# Side-chain swaps in a nanobody against TusD

The starting design was a 124-residue nanobody modelled against TusD, a sulfurtransferase complex subunit from Gammaproteobacteria. All structures and binding outcomes here were computed, and none came from an assay.

Target: MQRISVLITSSPESLTACLDAVAFCRAAIDEGQSIDQIFFYQAGVYHANGLMDASANEVDLTKAWQSLAAEHAIPLLVCVGAASKRGVVDAEQATQAGLPQHNLFEPFKQVGLGEFFTLLHNSTKLVQF

Starting nanobody: EVQLVESGGGLVQPGGSLRLSCAASGFTFSDYFMGWFRQAPGQEREFVALIDNSGDETDYSDSAKGRFTISRDNAKNTVYLQMNSLKPEDTGVYFCAAAEILAVGRSVDGEIYWGQGTQVTVSS

The two are predicted to dock like this:
Amino acid sequence: MQRISVLITSSPESLTACLDAVAFCRAAIDEGQSIDQIFFYQAGVYHANGLMDASANEVDLTKAWQSLAAEHAIPLLVCVGAASKRGVVDAEQATQAGLPQHNLFEPFKQVGLGEFFTLLHNSTKLVQF
Amino acid sequence: EVQLVESGGGLVQPGGSLRLSCAASGFTFSDYFMGWFRQAPGQEREFVALIDNSGDETDYSDSAKGRFTISRDNAKNTVYLQMNSLKPEDTGVYFCAAAEILAVGRSVDGEIYWGQGTQVTVSS
């Protein structure tokens, strides 16, 4: 049984890579593996932007991640540095920085790279998309 | 083979400073997150500082913030930890750690590599 950390660096605009990531997670779980974290880094932080509006004919990747996480209690962790540089901020950060609004909502959680590394230490594999 | 060799530890008085170095070989250094962890006797290894492969993102434990600075020199394949305002609570073995972060759009297996550690002792 593998314990897997998943790192997402591709933006949601890279639809094929991101669909592959979701499919990988579902297949791994179906095979009896566990997903310790899904960590969004670099351009991957845009998956946590709660103000992205998918058209009726498009896959909503943010909802796909939310559903997967809810079904299996998987943390959806977002690199705070990479997110803030890209305008993806939670309520606390928006208040501290004097920003007018926020766009990152539960179940996504902003964390530092230390959290990623700590969870990776307990994993047997790292898979990057 | 992957090697991480720490140096720069020693005995220092409270309030003092030390600079730790970790020389890396056996991998493409610029593809790796580098970090520092520490372990006091009878304690679990704990996170101190982390720096991403380009040096653009850093993270620190609450106890390290404001006192420690992580940096890297990709030309020398070396990561550093500048430790200032040292306290007795900072005593422990400091380990260099490395984890690969590859190019976007690839699926890879990864693992964390650890150094042997360097002793830091802060006492009067």

Numbering runs sequentially along each chain rather than following an antibody scheme.

The nanobody's F33, F37, F47 and L50 covered the target helix around L113–F117. CDR2 made polar contacts with target Y41, K85 and backbone groups, while CDR3 reached from the helix to the target strand K125–F129. Each trial was compared with the baseline, the best design up to that point.

## Trial 1: D59S+S107P

Binder D59 hydrogen-bonded to the backbone of target L113 and G114, and S107 grazed target V127. The pair was predicted to be severely damaging. Serine kept only the G114 bond, while proline met target F129. The lost bond may have mattered, though the swaps were not separated.

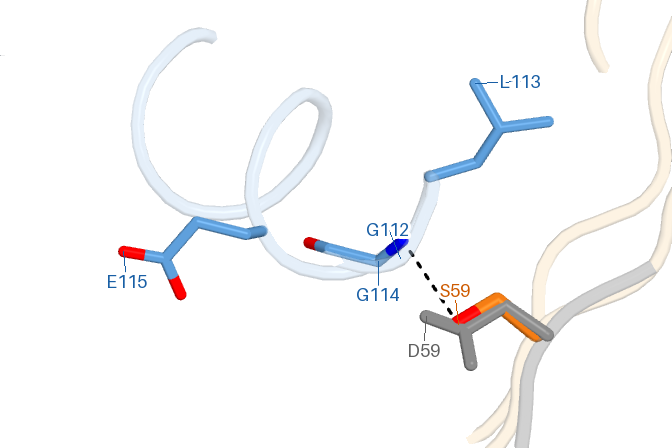
D59S, with the old side chain gray, the new one orange, and target G112, L113, G114 and E115 blue. These views use one predicted model apiece and draw its polar contacts as dashes; the description keeps to bonds found in a majority of the models.

## Trial 2: D52E

Binder D52, in CDR2, hydrogen-bonded to target Y41. Lengthening it was expected to reduce affinity. Glutamate kept that bond, but binder E57 lost its bond to the backbone of target A82, suggesting that the extra methylene disturbed the loop.

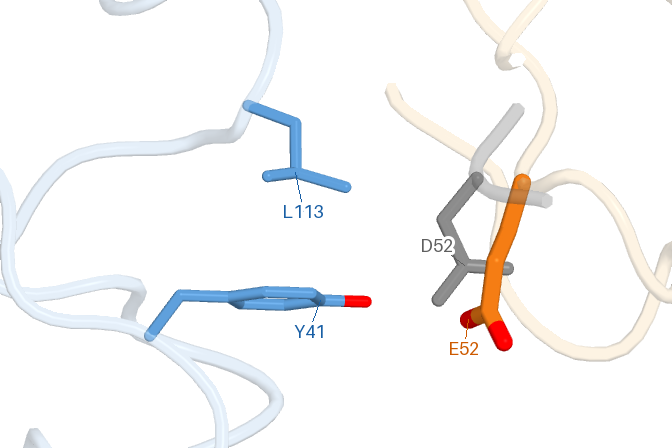
D52E beside target Y41 and L113.

## Trial 3: I101V

In CDR3, I101 rested against target L7 and F116. Valine was predicted to be tolerated. It only brushed target L7 and Q128, so close packing here apparently added little.

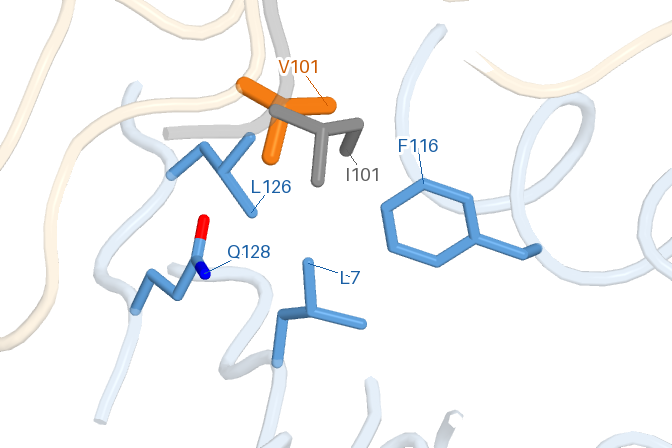
I101V among target L7, F116, L126 and Q128.

## Trial 4: I112L

Binder I112 lay against F117, L120 and H121 on the target helix. Leucine came out level in the prediction. It touched the same residues, as seems reasonable for an equally large hydrophobic side chain.

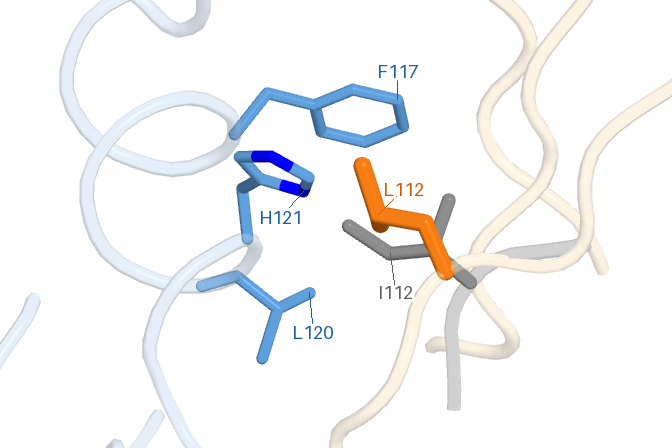
I112L with target F117, L120 and H121.

## Trial 5: R106M+I112P

Binder R106 skimmed target Q128, while I112 contacted the helix. The pair left predicted affinity essentially unchanged. Methionine lightly touched target L126–Q128, and proline kept target F117 and H121 but lost L120. That contact seemed dispensable, unless the swaps offset each other.

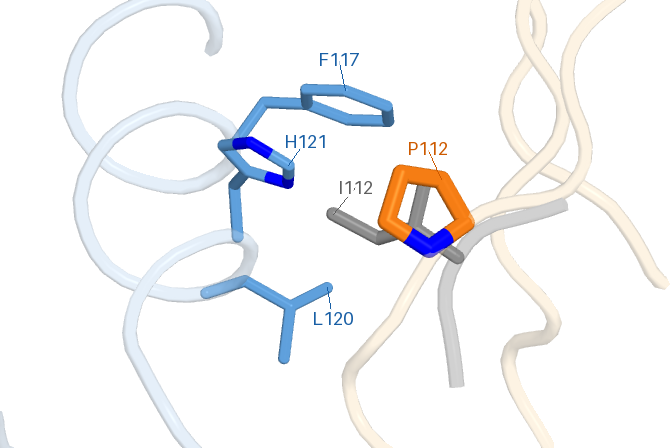
I112P near target F117, L120 and H121.

## Trial 6: D52L+V104N

Binder D52 bonded to target Y41, and V104 had glancing contact with target T9, S10 and Q128. This variant came out far behind in the prediction. It could not be placed reliably, so no contacts explain the result. Leucine cannot make aspartate's hydrogen bond, but either swap could have been responsible.

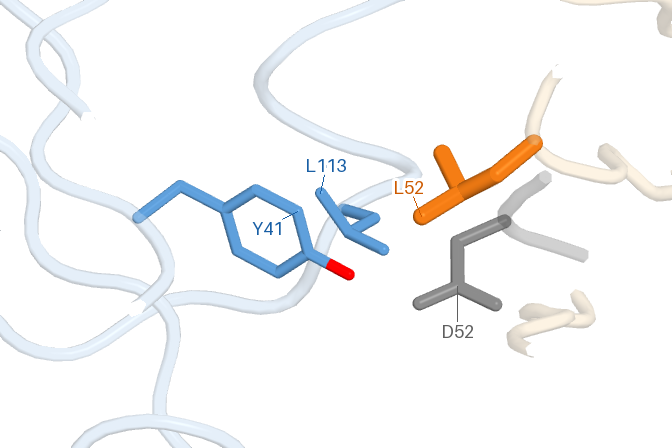
D52L with target Y41 and L113.

## Trial 7: D59G

Binder D59 sat against target G112 and L113, bonding to the backbone where the helix begins. Glycine was expected to reduce affinity sharply. It made no lasting target contact. A carboxylate suits the exposed amide groups at the start of a helix, and losing that cap probably explained the cost.

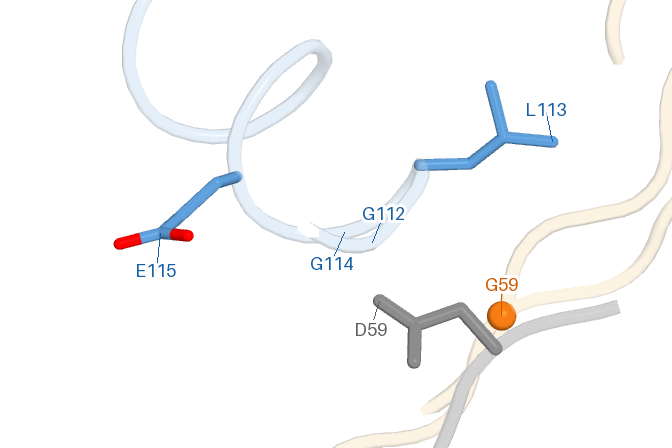
D59G beside target G112–E115.

## Trial 8: R106G

In CDR3, R106 made only marginal contact with target Q128. Glycine was predicted to be advantageous, and R106G entered the baseline. Its backbone hydrogen-bonded to that of Q128, perhaps because added flexibility let the loop settle along the strand.

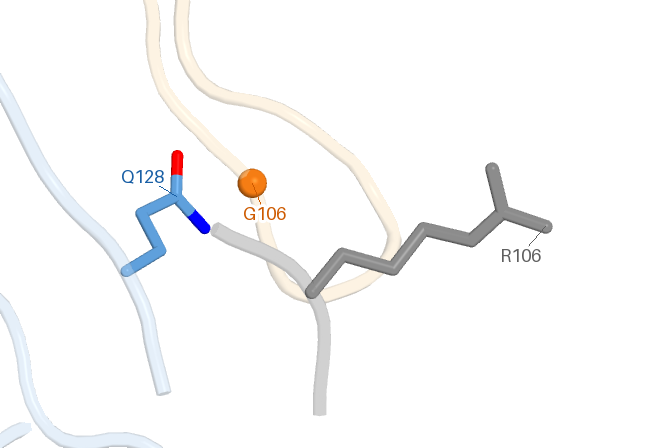
R106G next to target Q128.

## Trial 9: A98S+G105A

Binder A98 grazed target F117, and G105 grazed target Q128. These swaps were predicted to be tolerated, and the baseline stood. Both light contacts persisted, with alanine also brushing target F129. Such small additions apparently fitted without contributing much.

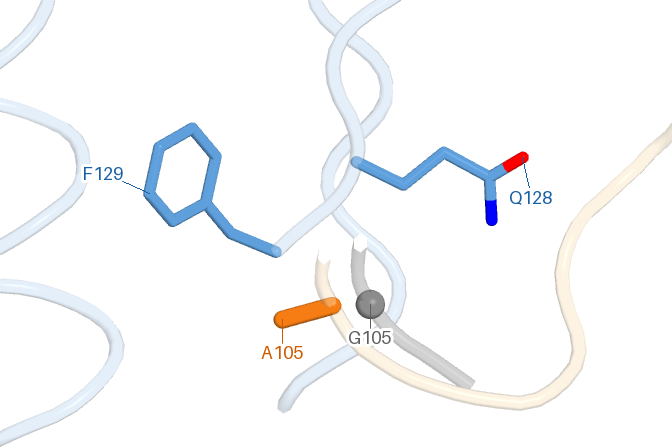
G105A near target Q128 and F129.

## Trial 10: G110V

Binder G110 shared a backbone-to-backbone hydrogen bond with target T124. Valine was expected to enhance affinity and was carried forward with R106G. It kept the bond and nestled against target L120 and S123–L126, probably filling space that glycine had left empty. Elsewhere, binder E57 gained contact with target C79, and binder F33 lost target F117.

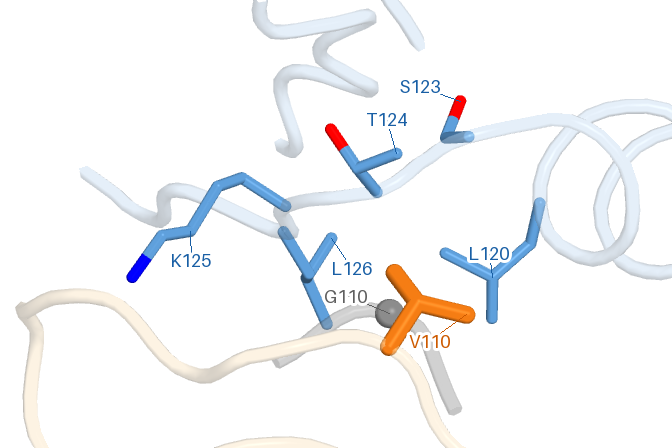
G110V among target L120 and S123–L126.

## Trial 11: V108T+V110N

Binder V108 packed against target L126 and bonded to its backbone, while V110 occupied the neighboring niche. The polar replacements were predicted to be highly damaging. Both kept their backbone bonds but stopped packing against L126. Asparagine added bonds to the backbone of target L120 and S123, and binder G105 gained one to target Q128. These presumably could not repay the lost hydrophobic contact and the cost of burying polar groups.

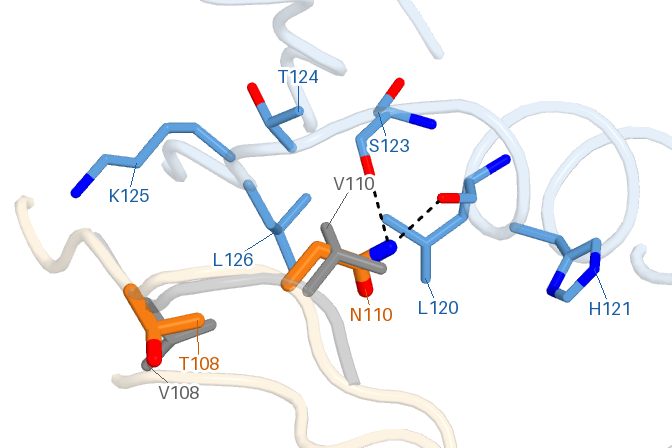
V108T+V110N with target L120, H121 and S123–L126.

## Trial 12: F33W+E57W

In CDR1, F33 touched target Y41, L113 and F116. Binder E57 formed a salt bridge with target K85 and bonded to the backbone of target A82. The two tryptophans fell far behind in the prediction. W33 kept the same partners, whereas W57 lay against target G81, A82 and K85 without either polar interaction. Binder D56 also lost its bond to K85. Disruption of this network was a plausible cause, although bulk at position 33 may have contributed.

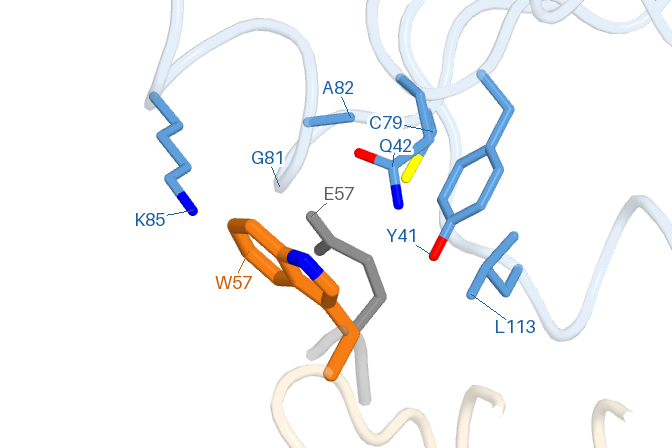
E57W amid target Y41, C79, G81, A82 and K85.

## Trial 13: D52W+I101Y

Binder D52 touched and bonded to target Y41, and I101 contacted target L7 and F116. A large reduction in affinity was expected from this pair. Tryptophan met target Y41, L113 and F116 without the hydrogen bond, and tyrosine kept only L7. Binder F33 lost Y41 and L113, suggesting that the larger rings crowded out existing packing.

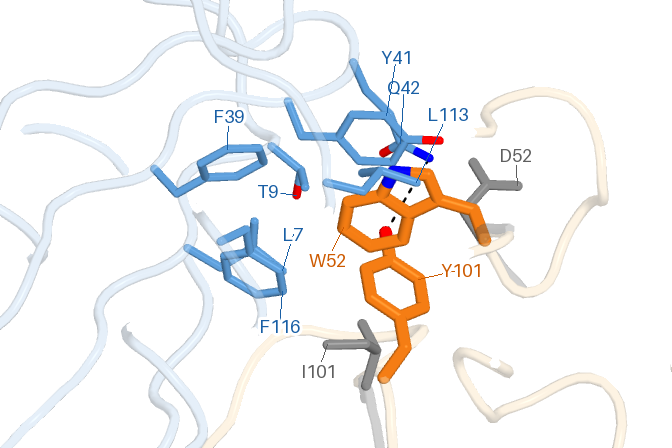
D52W+I101Y near target L7, Y41, L113 and F116.

## Trial 14: D56G

Binder D56 bonded through its backbone to target K85. Glycine was neutral in the prediction and was not adopted. The bond survived, which probably made the side chain unnecessary.

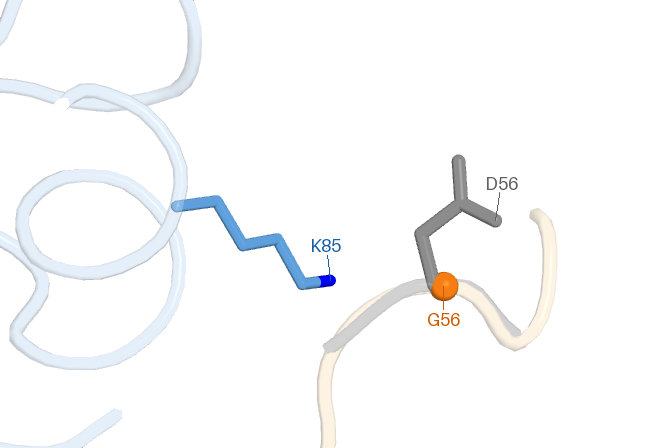
D56G beside target K85.

## Trial 15: N53T+L102P

Binder N53 scarcely reached target Y41, while L102 leaned on target Q128 and bonded to it through the binder backbone. The pair came out ahead in the prediction, and both joined the baseline. Threonine had no consistent target contact. Proline kept the bond and packed against target L126. Nearby, binder V104 gained packing with target Q128 and F129, and binder G105 bonded to the Q128 backbone. Proline may have shaped CDR3 to fit the strand, but neither swap was tried alone.

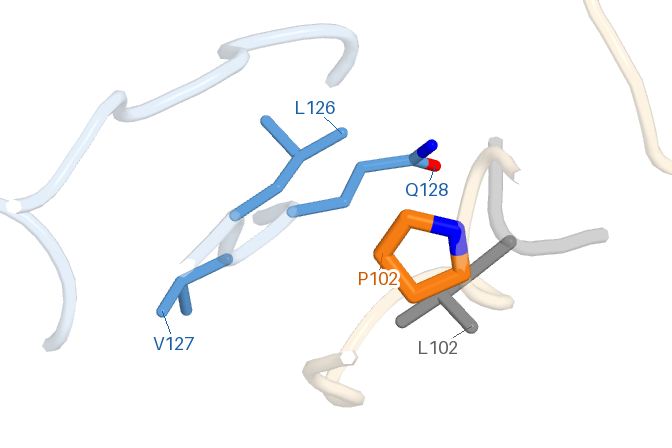
L102P with target L126, V127 and Q128.

## Trial 16: S107W

Binder S107 rested on target V127. Tryptophan was predicted to be tolerated, leaving the baseline unchanged. It additionally reached target K125, but binder V108 lost its packing against target L126, so gain and loss may have cancelled.

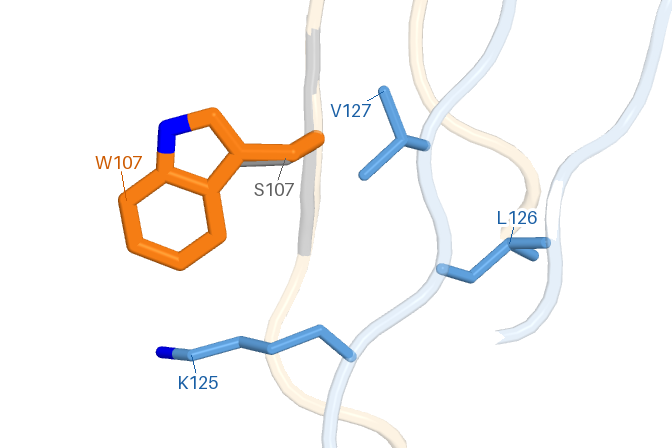
S107W alongside target K125, L126 and V127.

## Trial 17: D59T+I112P

Binder D59 capped the target helix, and I112 touched target F117, L120 and H121 farther along it. Together the swaps were expected to reduce affinity greatly. Threonine bonded to target L113 but not G114, proline retained only H121, and binder D56 lost its bond to target K85. Earlier trials pointed to the weakened cap as the likelier cause, although proline lost more contact here than before.

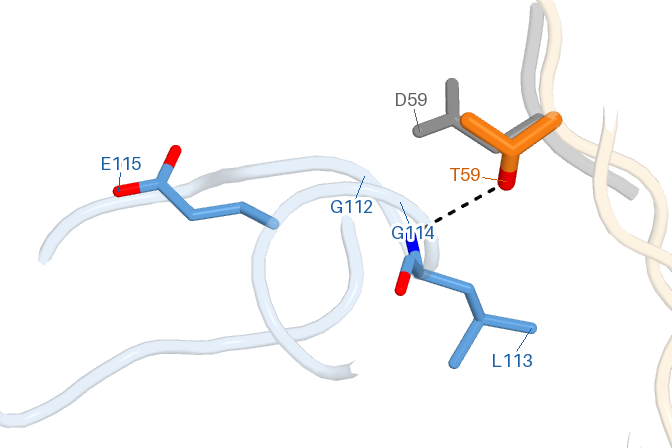
D59T beside target G112–E115.

## The final design: N53T+L102P+R106G+G110V

The best design was the baseline set in trial 15. It came out far ahead of the start in the prediction, with a confidently modelled interface.

Final nanobody: EVQLVESGGGLVQPGGSLRLSCAASGFTFSDYFMGWFRQAPGQEREFVALIDTSGDETDYSDSAKGRFTISRDNAKNTVYLQMNSLKPEDTGVYFCAAAEIPAVGGSVDVEIYWGQGTQVTVSS

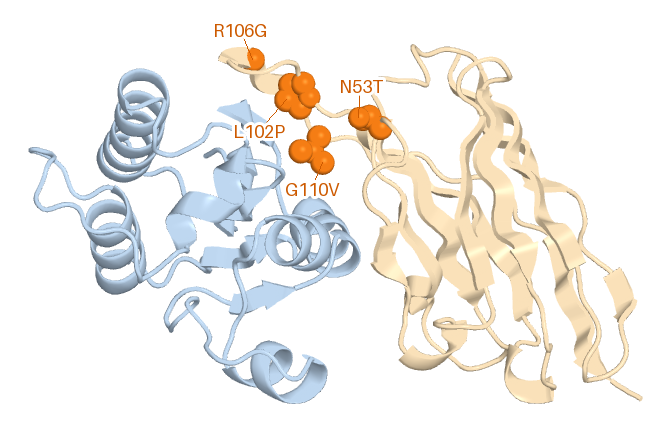
The whole final complex, with TusD pale blue, the nanobody pale orange and side chains that differ from the start as orange spheres.

## What TusD wants from a binder

In CDR2, the predictions favored aspartate at 59 to cap the target helix, aspartate at 52 to bond with target Y41 and, less certainly, glutamate at 57 beside target K85. Hydrophobic binder residues, including F33, F37, L50 and I112, covered the helix face.

In CDR3, they favored backbone pairing with target T124, L126 and Q128, supported by glycine at 106 and a compact hydrophobic side chain at 110, probably also at 108. Proline at 102 was favored together with threonine at 53. Binder positions 56, 101, 107 and 112 each accepted a single swap without predicted gain.

The predictions argued against removing the carboxylate at 59 or lengthening the one at 52. They also disfavored polar residues at 108 and 110 together, and large aromatic pairs at 33 and 57 or at 52 and 101.